# Reviewing a minibinder against a TetR family regulator

The site on this putative TetR family transcriptional regulator from Hoyosellaceae poses a problem of mixed chemistry. Its helices and loops set arginines, a lysine and an aspartate among aromatic rings, a proline and neutral polar groups. A binder has to cover the nonpolar surface while compensating the charged and polar groups for the water they lose.

Target sequence: MRKEAQRVVAARPTVEILRRNEICARILDAAEECLMQSGFRSRVHAAIAQRAGLSRPTVYKYFGDQTAIIEALFEREVNRFLAHLRPVLEGTHHAKARLVESVVFIVSYARQHELLQKSLKEDPQVVMQLLSSRGGGLIERVAQYMSPYYKRTPDAQEPDETALVPVAEWLYRVVTSLITTPGVVDTESPEKLRDFVTELLELPTLGHAEKTEVVRASARV

Starting minibinder, 67 residues: MSEWERLLEELEDAEEKLRILSYMLKDAKRDGEDEADEVGRLERAIAEAREEVRAAKAALEEYERRQ

Structures and outcomes alike are computed here, with no assay behind them. Each design is a mutation of the template, meaning the best binder so far, and is compared with it.

## 1. R30L

The R30L variant is predicted to underperform the template in binding. The binder's Arg30, on helix 1, hydrogen bonds to the target's Gln66. A leucine side chain cannot make that bond, which may explain the loss, although the variant has no reliable pose to inspect. Arg30 stays.

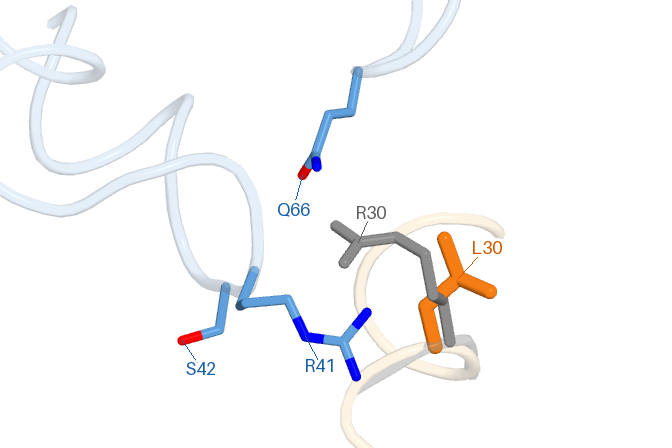
R30L overlaid on the template's pose, with the old side chain gray, the new one orange, and target Arg41, Ser42 and Gln66 blue. The close-ups each come from a single predicted structure, whose polar contacts are dashed; the text follows the consensus of the predictions, so the two can differ.

## 2. R30E

Following R30E, the target is expected to be bound far worse than by the template. Glutamate reverses the charge and cannot donate a hydrogen bond to target Gln66 as arginine can. The binder's placement becomes uncertain, so either change could be responsible, and the mutation is dropped.

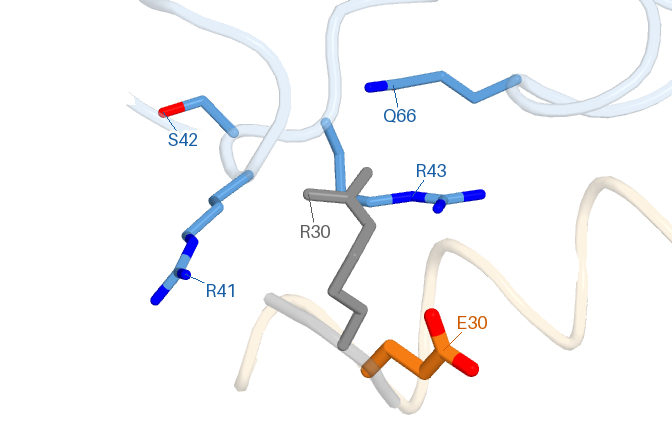
R30E with target Arg41, Ser42, Arg43 and Gln66.

## 3. R65E

The computed outcome of R65E for engagement of the target is essentially no change. Binder position 65, on helix 2, makes no lasting target contact as arginine or glutamate, which probably explains why a charge reversal is tolerated here. The template keeps Arg65.

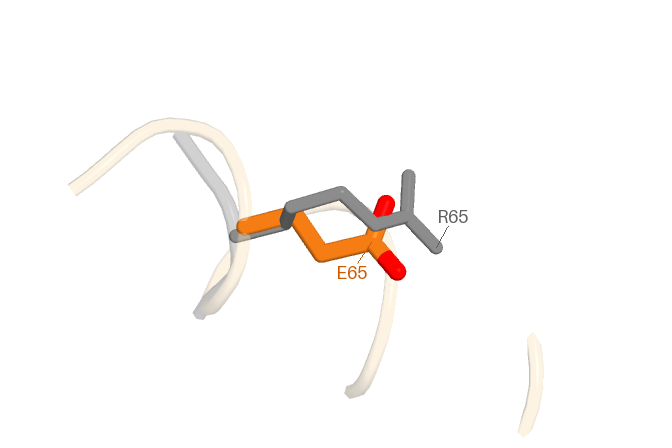
R65E, with the template overlaid on the new pose and no target residue near enough to draw.

## 4. Y23R

The Y23R variant is predicted to bind the target far worse. The binder's Tyr23, on helix 1, rests against target Tyr60, Gly64 and Asp65; with arginine, no dependable complex emerges. Glycine leaves the backbone accessible, and a flat ring plausibly covers it better than a flexible cation does, even with an aspartate nearby. Tyr23 is retained.

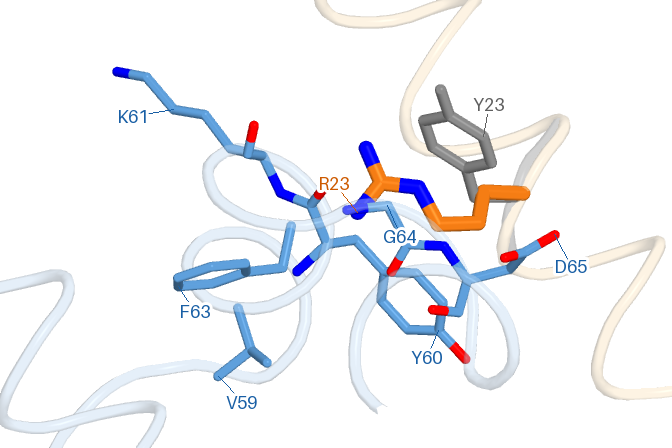
Y23R overlaid on the template's pose, near target Tyr60, Lys61, Gly64 and Asp65.

## 5. D27Q

With D27Q, modelled binding goes down sharply. The binder's Asp27, on helix 1, hydrogen bonds to target His45 and Tyr60 and lies against Tyr60 and Asp65. Glutamine removes the like charge beside Asp65, yet leaves the pose unresolved. The short carboxylate's hydrogen bonds seem to outweigh any repulsion, and Asp27 stays.

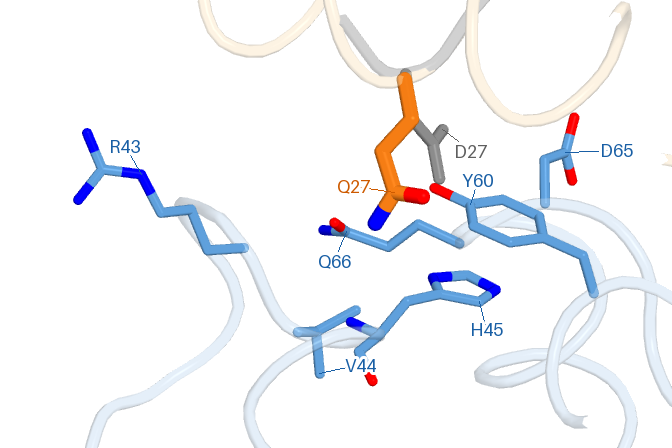
D27Q overlaid on the template's pose, near target His45, Tyr60, Asp65 and Gln66.

## 6. R30Q

The predicted change in binding for R30Q is a decrease. Where binder Arg30 reaches target Gln66, glutamine holds no consistent contact despite its ability to hydrogen bond. Taken with leucine and glutamate, this suggests that the position needs arginine's length, its positive charge, or both. The template is unchanged.

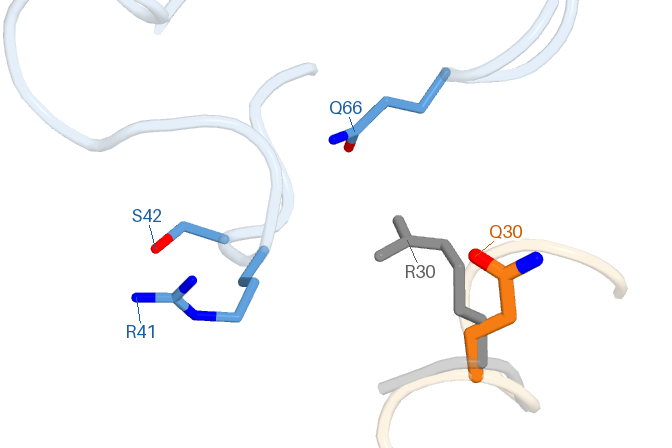
R30Q with target Arg41, Ser42 and Gln66.

## 7. K26A

In computed binding, the K26A variant falls short of the template. The binder's Lys26, on helix 1, lies against target Asp65 and forms a salt bridge with it, while alanine keeps neither interaction. Packing and charge disappear together, so this design cannot tell which matters. Alanine is not adopted.

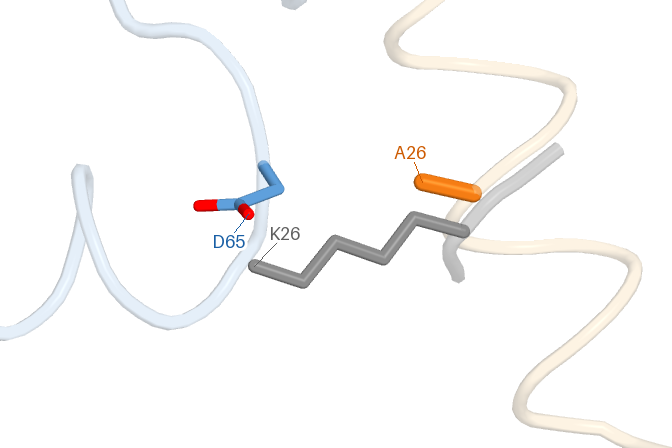
K26A with target Asp65.

## 8. D27F

After D27F, the target is expected to be held far more weakly. Phenylalanine cannot reproduce the hydrogen bonds from binder Asp27 to target His45 and Tyr60, and the variant finds no well-defined placement. A large nonpolar ring probably suits neither the space nor its polarity, and the template keeps aspartate.

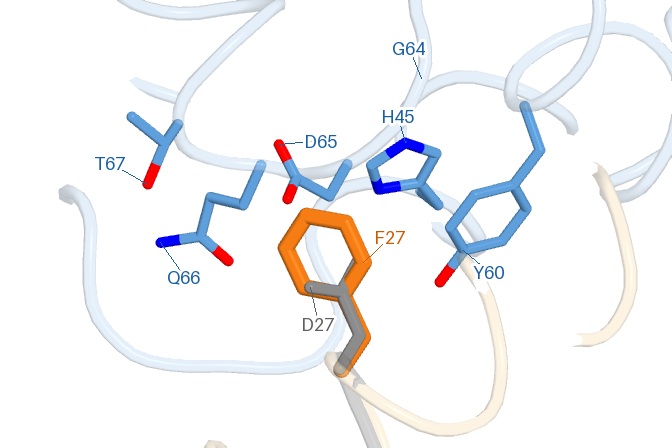
D27F overlaid on the template's pose, near target His45, Tyr60, Asp65 and Gln66.

## 9. I20D

The modelled outcome of I20D is a large loss of binding. The binder's Ile20, on helix 1, nestles against target Pro57 and Lys61. Aspartate could in principle pair with that lysine, but no trustworthy pose results. The likely need is for hydrocarbon surface against the proline ring and the lysine's aliphatic stem. Ile20 remains.

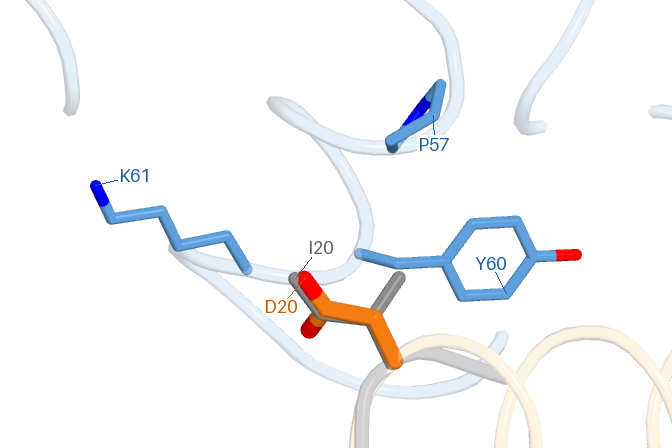
I20D overlaid on the template's pose, near target Pro57, Tyr60 and Lys61.

## 10. K26I

The K26I variant is predicted to bind the target better. Isoleucine gives up the lysine's salt bridge to target Asp65 but still sits against that residue. Read alongside the alanine result, this suggests that close packing matters more here than charge pairing, perhaps because an exposed salt bridge must compete with water. K26I is carried forward in the new template.

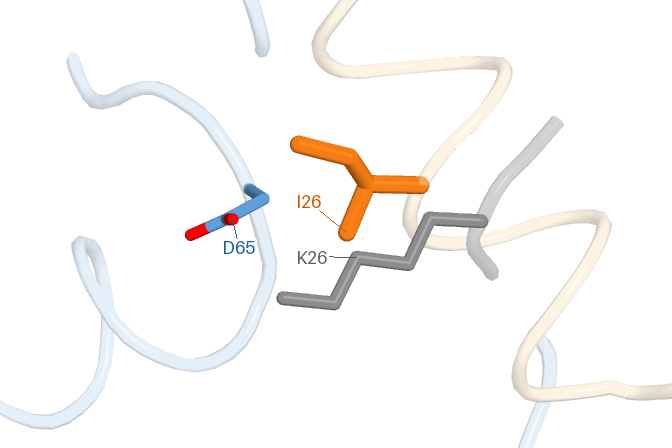
K26I with target Asp65.

## 11. I26R

With I26R, computed binding goes down. Arginine restores a salt bridge to target Asp65 but loses the packing that binder Ile26 provides. Opposite charge again appears to be worth less at this position than a compact side chain that fits, and Ile26 stays.

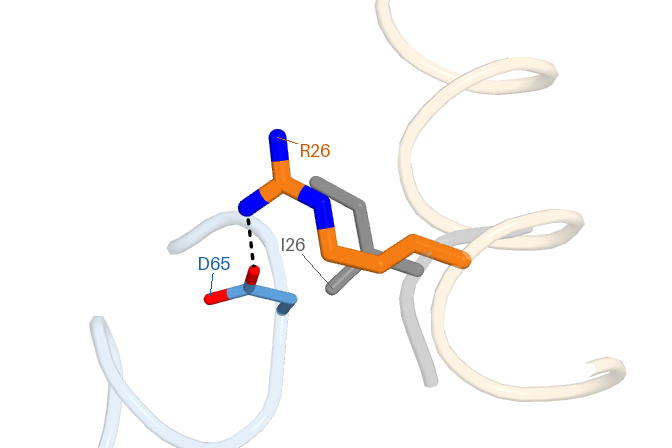
I26R with target Asp65.

## 12. D27A

For D27A, the prediction is a steep decrease in binding. In this template, binder Asp27 hydrogen bonds to the backbone of target Gln66 as well as to His45 and Tyr60. Alanine removes the carboxylate, and the complex can no longer be modelled with confidence. Since a small replacement fares badly too, crowding alone is unlikely to explain this position's sensitivity. Asp27 is kept.

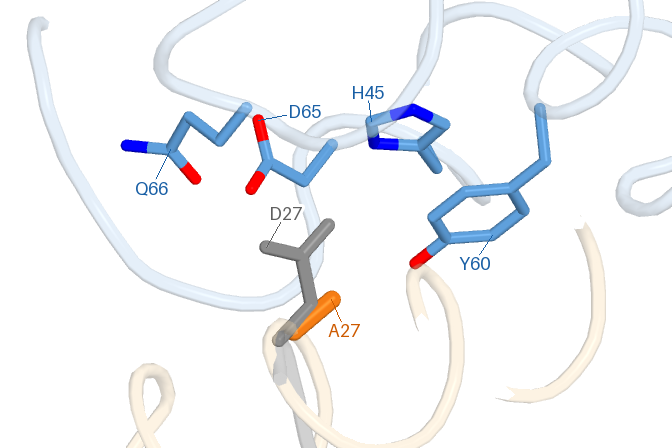
D27A overlaid on the template's pose, near target His45, Tyr60, Asp65 and Gln66.

## 13. E15W

The E15W variant's predicted binding trails the template's. Neither glutamate nor tryptophan at binder position 15, on helix 1, touches the target consistently. Elsewhere, binder Tyr23 loses its contact with target Asp65, which may reflect a shift in how the helix sits, but the contacts do not show why. The mutation is set aside.

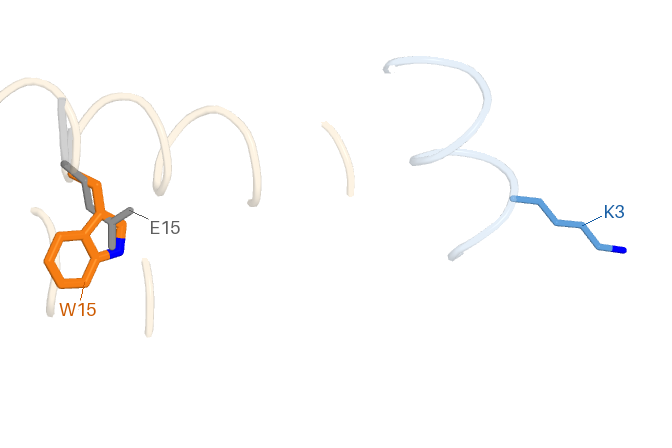
E15W with target Lys3.

## 14. I26Y

Following I26Y, the target is expected to be bound far less well. Tyrosine does not maintain the isoleucine's contact with target Asp65. The neighbouring binder Asp27 also loses its closeness to Asp65 and its hydrogen bond to the target's Gln66 backbone. Position 26 thus seems to need a particular size and shape, with a bulky ring unsettling the adjacent polar network. The template keeps Ile26.

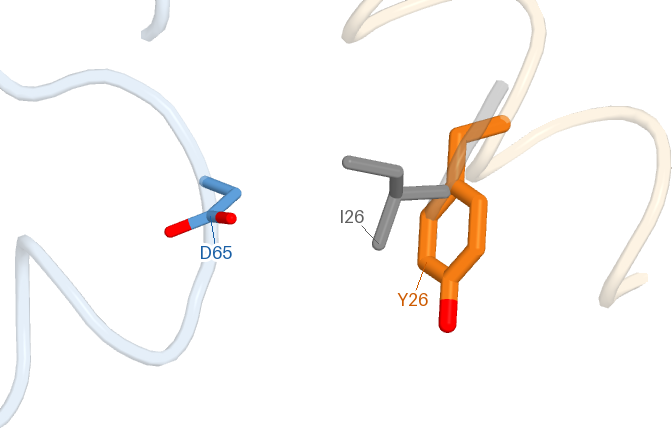
I26Y with target Asp65.

## 15. E35A

The computed outcome of E35A for engagement of the target is an improvement. The binder's Glu35, on helix 2, forms a salt bridge with target Arg43, whereas alanine makes no stable contact. In the variant, binder Glu38 pairs with Arg43 instead, and binder Arg30 gains a hydrogen bond to the backbone of target Phe40. Removing Glu35 may let this target loop settle against better-placed partners. E35A joins K26I in the template.

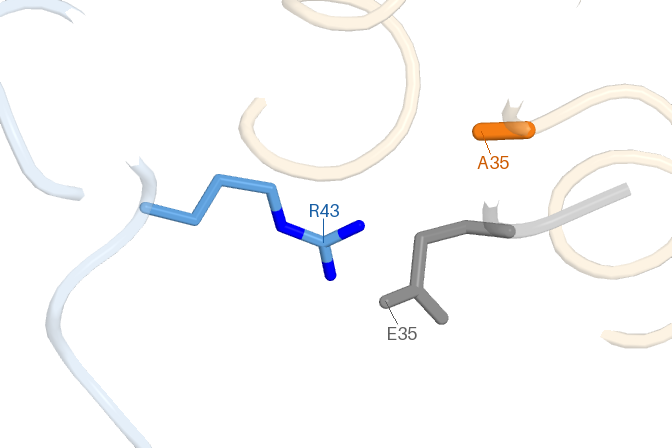
E35A with target Arg43.

## 16. Y23R

On the updated template, the Y23R variant is predicted to bind far worse. Binder Tyr23 still covers target Tyr60, Gly64 and Asp65, and arginine again leaves the binding mode uncertain. The gains at positions 26 and 35 apparently cannot make up for the ring, so tyrosine stays.

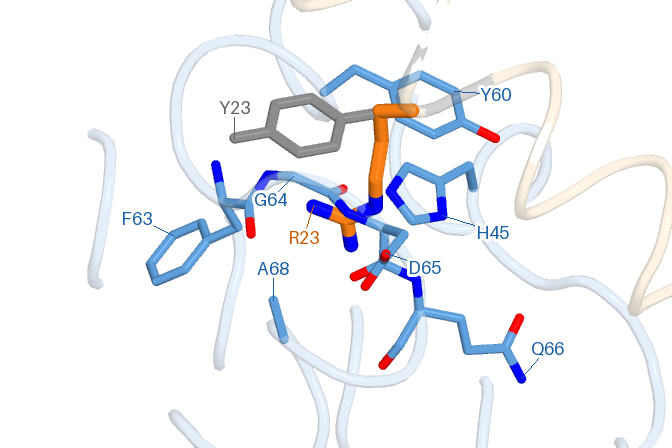
Y23R overlaid on the template's pose, near target His45, Tyr60, Gly64 and Asp65.

## 17. D27A

With D27A on this template, modelled binding falls steeply. Binder Asp27 now rests against target Gln66 as well as Tyr60 and Asp65, while keeping its hydrogen bonds to His45, Tyr60 and the Gln66 backbone. Alanine again gives no convincing pose, supporting the view that the carboxylate anchors the interface. The mutation is not kept.

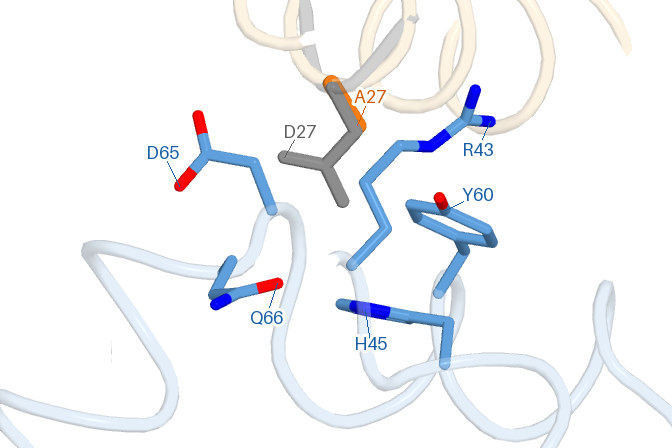
D27A overlaid on the template's pose, near target Arg43, His45, Tyr60, Asp65 and Gln66.

## What this target wants from a binder

The best design overall is K26I/E35A, which has a confidently modelled interface and is predicted to bind far better than the starting minibinder.

Final sequence: MSEWERLLEELEDAEEKLRILSYMLIDAKRDGEDAADEVGRLERAIAEAREEVRAAKAALEEYERRQ

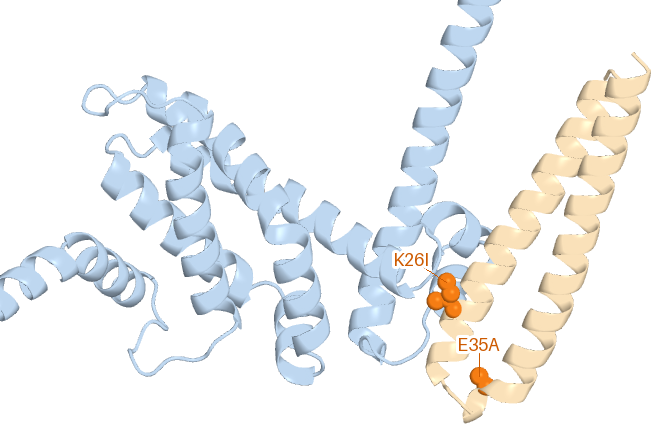
The whole final complex, with the target pale blue, the binder pale orange, and the K26I/E35A side chains as orange spheres.

The predictions favor an interface carried by binder helix 1. They point to a nonpolar side chain such as isoleucine at position 20 against target Pro57 and Lys61, and tyrosine at 23 over target Tyr60, Gly64 and Asp65. Position 26 does best with a compact, branched hydrophobic residue against target Asp65. Position 27 favors aspartate, hydrogen bonded to target His45, Tyr60 and the Gln66 backbone, and position 30 favors arginine, which reaches the target's Phe40 backbone and lies along Gln66.

On helix 2, alanine is favored over glutamate at 35, with binder Asp31 and Glu38 supplying the salt bridges to target Arg43 in the final model. Binder Glu16 also pairs with target Lys61, and binder Met24 rests on target Pro57 and Tyr60. Positions 16, 24, 31 and 38 are never mutated, so their individual importance is untested.

The predictions disfavor aspartate at 20, arginine at 23, tryptophan at 15, a tiny, cationic or bulky aromatic residue at 26, and every replacement tried at 27 and 30. Charge matching alone is a poor guide to this site: each retained mutation removes a salt bridge, and the favored Asp27 sits beside a target aspartate.